# Side-chain swaps in an antibody against holo-[acyl-carrier-protein] synthase

The target, a bacterial holo-[acyl-carrier-protein] synthase: MKLMELPNFYIGTDITEVKRINKLLLRIGERFKNKVFTTLEQKYCDSKSIPAIHYAGRFSAKEAIIKSIKSSGYKNTISFKSIEVLPSDSGIPLVFLHFELECECKVSISHINSYATATALYIQK

The starting antibody Fv: VH: EVQLVQSGAEVKKPGASVKVSCKASGYTFTSYFVHWVRQAPGQGLEWIGYISLKYGRTTYRRKFQGRVTMTADTSTSTVYMELSSLRSEDTAVYYCARSLPNVRGLAYWGQGTLVTVSS VL: DVQVTQSPSSLSASVGDRVTITCRSSQSDSLFGVNNDASWYLHKPGKAPQLLIYESSKRASGVPDRFSGSGSGTDFTLTISSLQPEDFATYYCQQPQYYEITFGQGTKVEIK

Predicted complex (target, then binder):
């Protein structure tokens, strides 16, 4: 049994207007998707009845995660596409970082028709 | 001290597969990606991909998708890279490598494994 | 796919010379990120590559002061202020793009 350490915690939050995301999807579609979202994220969001809501959710999640990591003093640029947020089998959002960082990172996403929001917890190891 | 020790040189015929091992020590094995990089004779360094032990996921450069498989054995702290359907242009020295903590520079390298593909 | 191009591809120099090598990426992610993290490597035949510079300008452990890095965005520079006999090697830059790593084609520094 491991003793519980007292880690440094960092929180990030973000809110995104679904209309803004929908406008980006309509105006610059593939460029926006390919710059921000992984192929698996696009497959997931595009499978939904209102893709813009789910794209807005992932966008908010990535912003929240970046803010939480940057709050720790992390200096390197973090691209949106290097953060991947995919549902578990039960629908819980799982975070995959495509760069090496000694951490645990969690995110929760909520939305209504007009807004998506996310809260991220970054636990520095 | 971080160490990456690779398996020995291999000679293979076209169409065969090769599996190169990379045994890690001196750090928490599951906390870091292991990258694979090769250098063919007279050529520069070429990134192949990585395995993330933390997430149990792999990422391969598009050129190698479908021919490369990376796996790990946590009980022996060993990563494997298997390259199939070998061609003569796959002749190269293959390296495993690991970054510095929290940065993207590859500071720790295995000694290299020469894979020769010839008829 | 992103291309990373080094310049020059080779050069001849004498001990004591100042050497400058540049590294340029064909693409920048200016919309949702920037490439401001470059690494530089020294590579000699029969040896594993050696990390010289990371995060564009930070020297790796044990790397002499004569090696310096600079740059931002897609354009980066390695400078060797006074070339030494052990510096004759091939130099590679590396720029990460999302979750891929791209090496430049290399710059061979030869003794004049």
């Amino acid at each position: 049994m491991k003793l519980m350490e007292l880690p440094n915690f960092y929180i990030g939050t973000d809110i995104t207007e679904v209309k803004r995301i929908n406008k980006l999807l309509l105006r610059i579609g593939e460029r926006f998707k390919n710059k921000v979202f992984t192929t698996l994220e696009q497959k997931y969001c595009d499978s939904k009845s209102i893709p813009a809501i789910h794209y807005a959710g992932r966008f908010s999640a990535k912003e929240a995660i970046i803010k939480s990591i940057k709050s720790s003093g992390y200096k390197n640029t973090i691209s949106f596409k290097s953060i991947e947020v995919l549902p578990s089998d039960s629908g819980i959002p799982l975070v995959f970082l495509h760069f090496e960082l000694e951490c645990e990172c969690k995110v929760s996403i909520s939305h209504i028709n007009s807004y998506a929001t996310a809260t991220a917890l970054y636990i520095q190891k | 001290e971080v160490q990456l020790v690779q398996s020995g040189a291999e000679v293979k015929k076209p169409g065969a597969s090769v599996k190169v091992s990379c045994k890690a020590s001196g750090y928490t094995f599951t906390s870091y990606f292991v990258h694979w990089v090769r250098q063919a004779p007279g050529q520069g360094l070429e990134w192949i991909g990585y395995i993330s032990l933390k997430y149990g996921r792999t990422t391969y450069r598009r050129k190698f998708q479908g021919r490369v498989t990376m796996t790990a054995d946590t009980s022996t702290s060993t990563v494997y890279m298997e390259l199939s359907s070998l061609r003569s242009e796959d002749t190269a020295v293959y390296y495993c490598a690991r970054s510095l903590p929290n940065v993207r520079g590859l500071a720790y390298w295995g000694q290299g494994t020469l894979v020769t593909v010839s008829s | 796919d992103v291309q990373v191009t080094q310049s020059p591809s080779s050069l001849s120099a004498s001990v004591g010379d100042r050497v400058t090598i540049t590294c340029r990426s064909s693409q920048s992610d200016s919309l949702f990120g920037v490439n401001n993290d470059a690494s530089w490597y020294l590579h000699k035949p029969g040896k594993a590559p050696q990390l010289l510079i990371y995060e564009s300008s930070k020297r790796a452990s044990g790397v002499p002061d004569r090696f310096s890095g600079s740059g931002s965005g897609t354009d980066f520079t390695l400078t060797i202020s006074s070339l030494q006999p052990e510096d004759f090697a091939t130099y590679y830059c590396q720029q990460p793009q999302y979750y891929e790593i791209t090496f430049g084609q290399g710059t061979k520094v030869e003794i004049k």

Antibody residues carry the prefix H: (heavy chain) or L: (light chain), and target residues have none. Numbering is sequential along each chain.

The site centred on a target strand and loop spanning Phe96 to Cys103. The heavy chain covered this stretch and nearby Glu84, while the light chain reached the helix around Lys35 and the loop containing Asn76 and Thr77. All structures and outcomes here were computed, with nothing measured in the laboratory.

## Round 1: H:N102H + H:R104N

H:N102H + H:R104N scored far below the starting design and was dropped. In CDR-H3, H:Asn102 had hydrogen-bonded to the Glu102 backbone and touched Leu101, while H:Arg104 had rested against Phe99. The variant could not be placed reliably, and neither swap could be blamed individually.

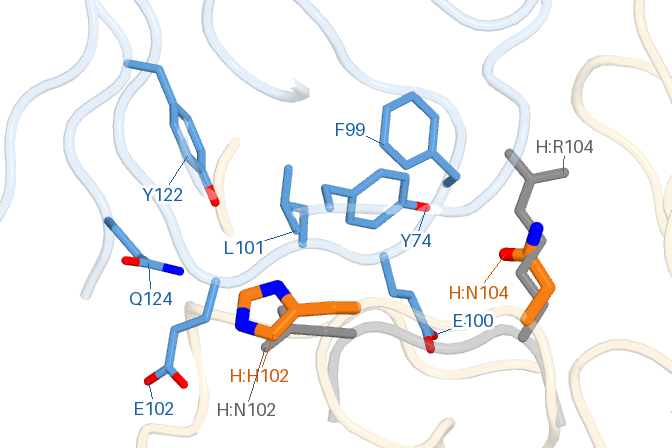
H:N102H + H:R104N near Phe99, Leu101 and Glu102, with old side chains gray, new ones orange and target residues blue. Here and below, any dashes link polar atoms that lie close in one sampled model; the description keeps to bonds found in a majority of the models.

## Round 2: L:Y98W

L:Y98W was inferior by the score, so the start remained the running best. L:Tyr98, in CDR-L3, had lain against Ser79 and Lys81. The larger indole may have been hard to accommodate, but no dependable structure emerged to confirm this.

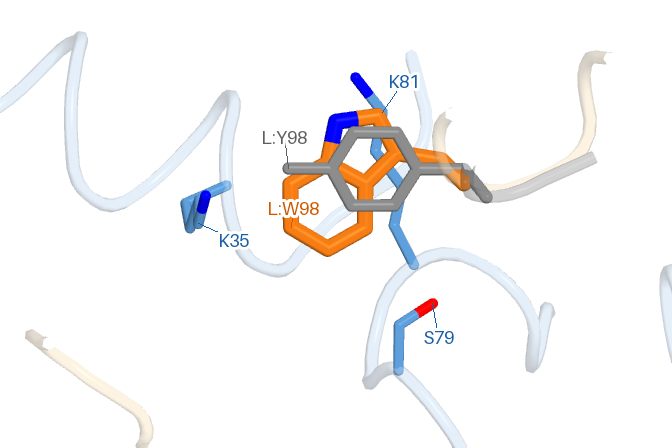
L:Y98W beside Lys35, Ser79 and Lys81.

## Round 3: H:Y32R

H:Y32R proved superior by the score and became the running best. This CDR-H1 position traded a hydrogen bond to Glu102 for one to the Leu101 backbone. A positive side chain plausibly suited a loop carrying both Glu100 and Glu102.

Elsewhere, H:Pro101 met Glu102, H:Arg104 hydrogen-bonded to Tyr74, and L:Tyr98 reached Lys35. H:Lys54 lost its bond to the Leu101 backbone, and H:Tyr55 its packing against Leu97.

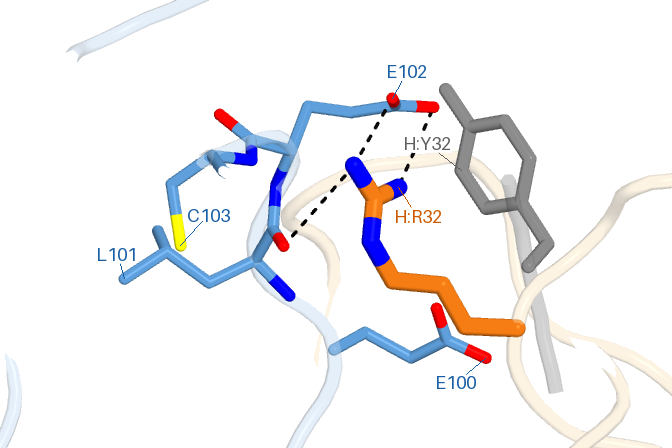
H:Y32R beside Glu100, Leu101 and Glu102.

## Round 4: H:Y50E + L:Y98G

H:Y50E + L:Y98G scored about level with the running best and was not kept. In CDR-H2, glutamate preserved the tyrosine's hydrogen bond to His98. Glycine gave up L:Tyr98's hydrogen bond to Lys35 and its packing against Lys35 and Lys81. A tie like this could mean two neutral swaps or two opposing effects.

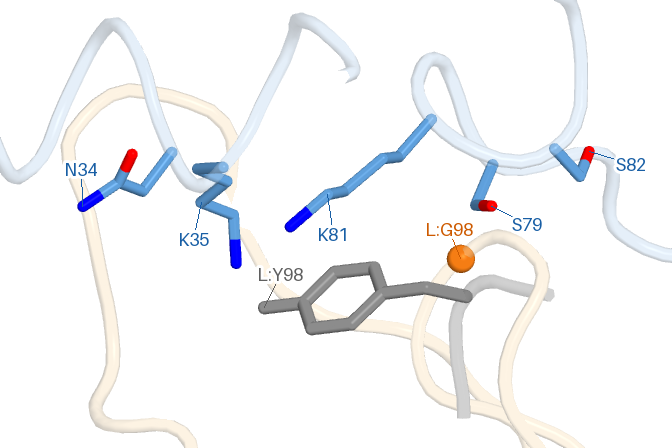
L:Y98G near Lys35, Ser79, Lys81 and Ser82.

## Round 5: L:Y98G

Alone, L:Y98G was superior by the score and was carried forward. The ring's contacts with both lysines again gave way to faint ones with Ser79, Lys81 and Ser82, so contacts did not explain the gain. Given the tryptophan result, less bulk or a more flexible loop may have helped. The comparison also suggested that H:Y50E had cancelled this benefit in round 4.

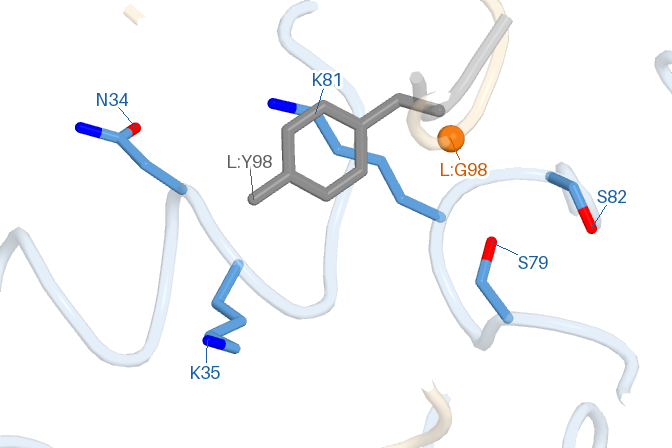
L:Y98G with Lys35, Ser79, Lys81 and Ser82 around it.

## Round 6: H:Y55I + L:N36R

The score rated H:Y55I + L:N36R inferior, and the pair was discarded. H:Tyr55 had packed against Phe96 and hydrogen-bonded to the Leu97 backbone; isoleucine, lacking a hydroxyl, leaned on His98 instead. In CDR-L1, L:Asn36 had touched Asn76 and hydrogen-bonded to Thr77, whereas arginine only grazed Thr77.

H:Arg57 gained contact with His98, but H:Lys54 lost its bond to the Cys103 backbone and H:Arg104 left Phe99. Lost hydrogen bonds on either chain could have caused the decline.

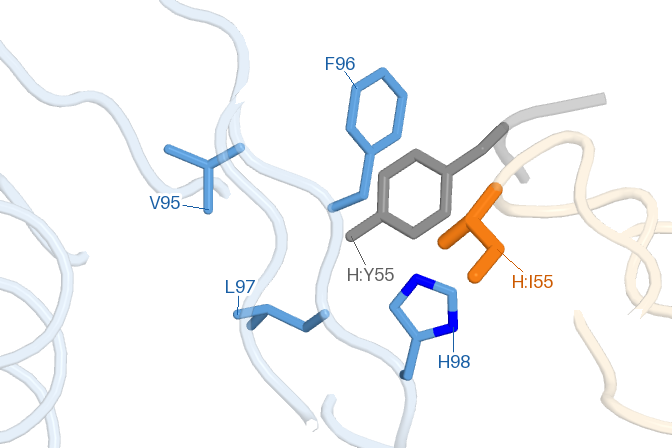
H:Y55I beside Phe96, Leu97 and His98.

## Round 7: H:Y50S

H:Y50S left the score essentially unchanged and was not adopted. The short serine lost the hydrogen bond to His98, and L:Asp29 stopped packing against Lys35. That bond therefore seemed dispensable. Glutamate had retained it, so its apparent cost may have come from adding negative charge near an acidic target loop.

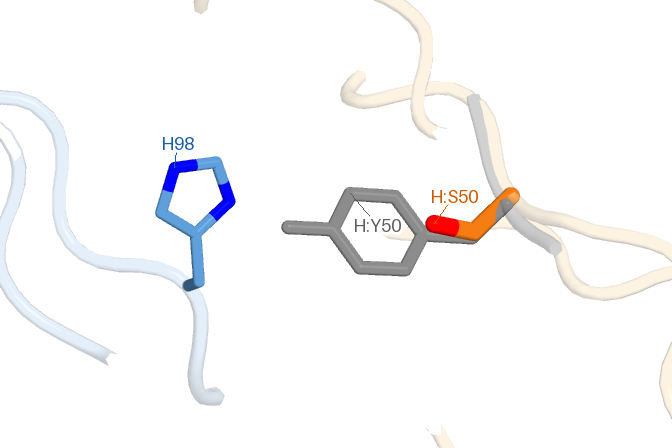
H:Y50S near His98.

## Round 8: L:D37T

L:D37T came out inferior by the score and was set aside. The CDR-L1 aspartate had made no consistent target contact. Threonine brushed Asn76, and the L:Asn35 backbone gained a hydrogen bond to Thr77. These contacts did not explain the loss; perhaps aspartate had supported the shape of its own loop.

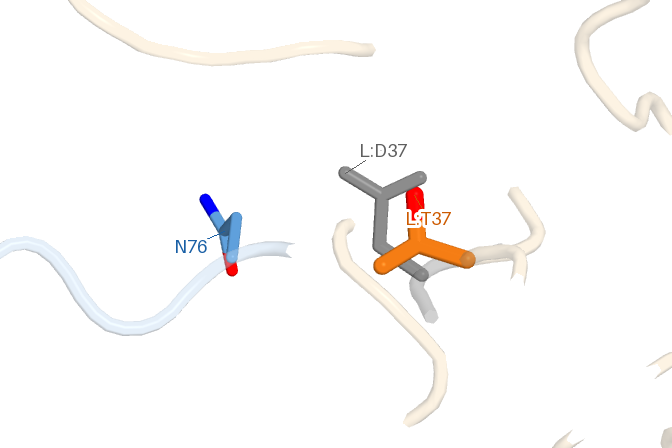
L:D37T near Asn76.

## Round 9: H:R57N + H:N102K

With H:R57N + H:N102K, the design was far inferior by the score and was rejected. H:Arg57, in CDR-H2, had formed a salt bridge with Glu84 and lain against Phe96. H:Asn102 had contacted Leu101 and bonded to the Glu102 backbone. The modelled complex was too uncertain to show what either replacement did.

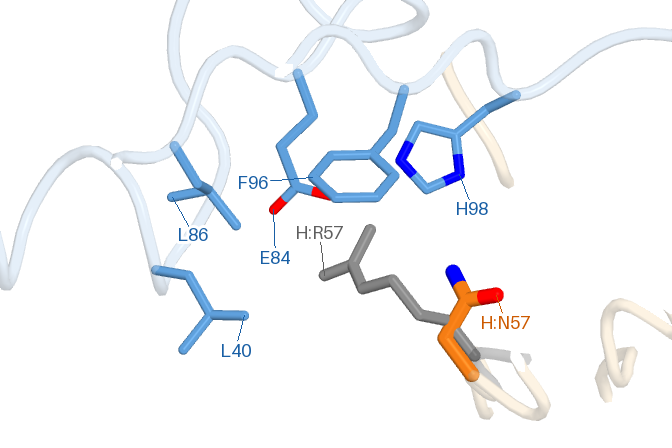
H:R57N near Glu84 and Phe96, with the variant laid onto the earlier design's pose.

## Round 10: H:P101Q + H:N102M

H:P101Q + H:N102M scored far below the running best, which stayed in place. Both original residues had packed against Glu102, and the variant had no trustworthy placement. Removing proline may have loosened CDR-H3, and methionine lacked asparagine's hydrogen-bonding amide, but the two effects could not be separated.

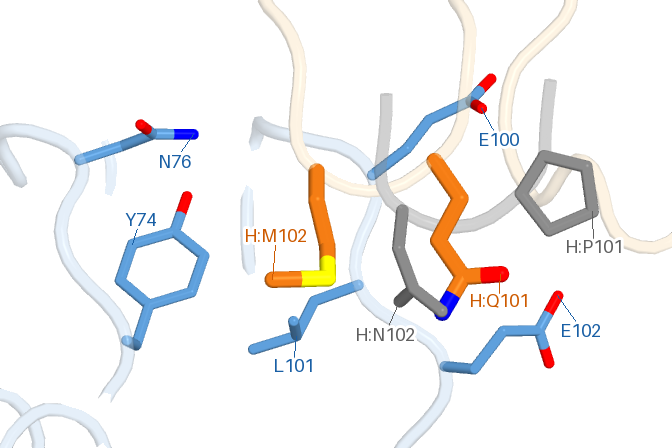
H:P101Q + H:N102M beside Glu100, Leu101 and Glu102.

## Round 11: H:R57N

By itself, H:R57N was far inferior by the score and was dropped. No reliable complex emerged, but a short, neutral asparagine presumably could replace neither the Glu84 salt bridge nor the packing against Phe96. This swap was enough to account for round 9, leaving the effect of H:N102K unknown.

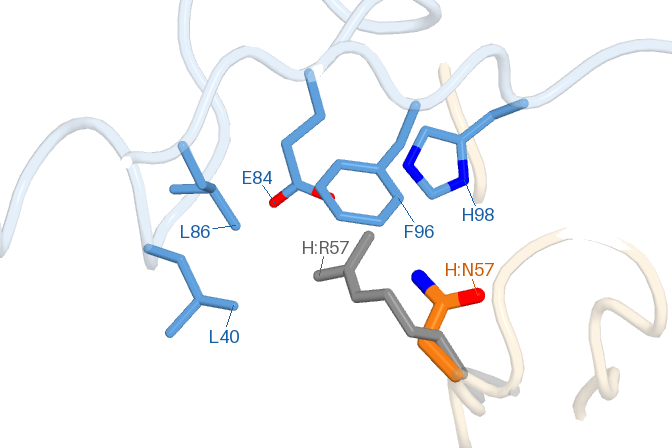
H:R57N near Glu84, Leu86 and Phe96.

## Round 12: L:V34E + L:Y99I

L:V34E + L:Y99I was superior by the score and became the running best. In CDR-L1, valine had only skimmed Thr77, whereas glutamate formed a salt bridge with Lys35. In CDR-L3, isoleucine kept the tyrosine's contact with His98 but gave up Thr38 and Lys81. H:Arg32 also gained packing against Glu102. The new charge pair was a plausible contributor, although neither swap was tested alone.

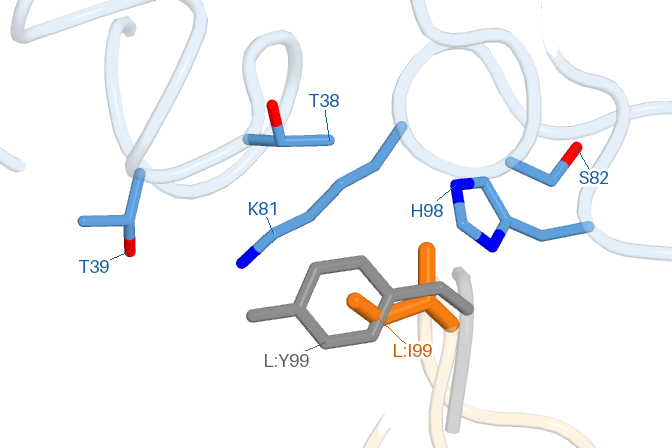
L:Y99I near Thr38, Lys81 and His98.

## Round 13: H:L106F

H:L106F made no clear difference to the score and was not kept. Neither leucine nor phenylalanine at this CDR-H3 position touched the target consistently, so the added ring apparently had nothing to engage.

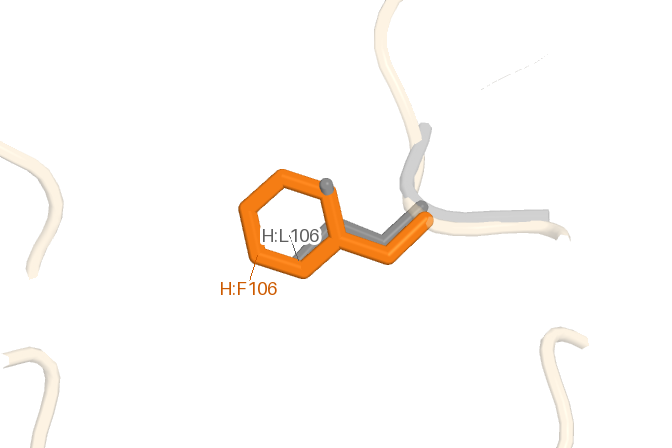
H:L106F, with no target residue close enough to draw.

## Round 14: L:I101W

After L:I101W the score was about the same, and the running best stood. The CDR-L3 isoleucine had made no lasting target contact, and even tryptophan only just reached His98, probably too lightly to matter.

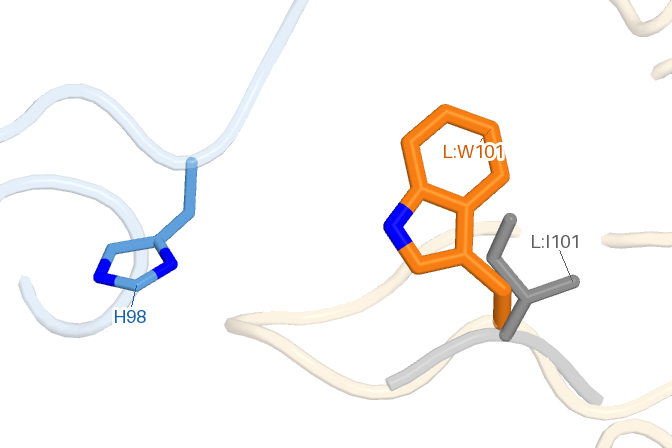
L:I101W near His98.

## The design with H:Y32R + L:V34E + L:Y98G + L:Y99I

The best design overall: VH: EVQLVQSGAEVKKPGASVKVSCKASGYTFTSRFVHWVRQAPGQGLEWIGYISLKYGRTTYRRKFQGRVTMTADTSTSTVYMELSSLRSEDTAVYYCARSLPNVRGLAYWGQGTLVTVSS VL: DVQVTQSPSSLSASVGDRVTITCRSSQSDSLFGENNDASWYLHKPGKAPQLLIYESSKRASGVPDRFSGSGSGTDFTLTISSLQPEDFATYYCQQPQGIEITFGQGTKVEIK

It was far superior to the start by the score, and its interface was predicted with moderate confidence. Salt bridges joined H:Arg32 to Glu102, H:Arg57 to Glu84, L:Asp29 to Arg31, and L:Glu34 to Lys35.

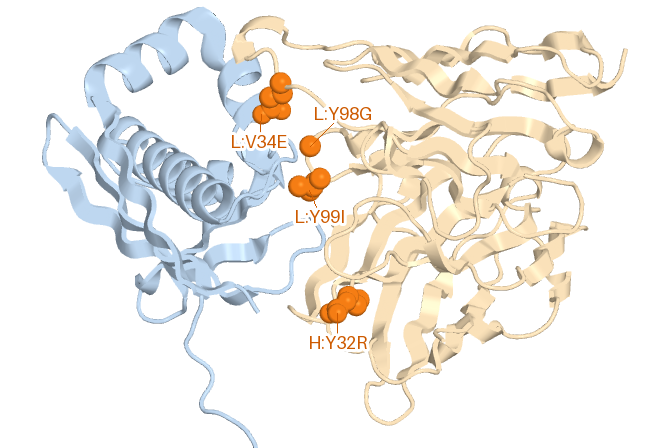
The whole final complex, with the target pale blue, the binder pale orange and side chains that differ from the start as orange spheres.

## What this target wants from a binder

The predictions favored complementary charges: arginines at heavy-chain positions 32 and 57 facing glutamates, and acidic CDR-L1 residues facing Arg31 and Lys35. Single swaps supported both arginines, while L:Glu34 was supported only together with L:Ile99.

Aromatic side chains supplied much of the modelled packing, with H:Phe33 against His98 to Glu100, H:Tyr55 against Phe96, and L:Phe32 against the target's Phe32, Lys35 and Val36. In CDR-H3, H:Pro101 and H:Asn102 held Glu102, and H:Arg104 reached Tyr74, Thr77 and Phe99. None of these residues was changed alone, so their individual importance remained uncertain.

At light-chain position 98, the predictions preferred glycine to a large ring. They argued against replacing H:Arg57 with asparagine or L:Asp37 with threonine, against the paired swaps that removed hydrogen bonds to the target backbone, and probably against glutamate at heavy-chain position 50. Extra bulk at positions with little or no target contact brought no predicted gain in binding.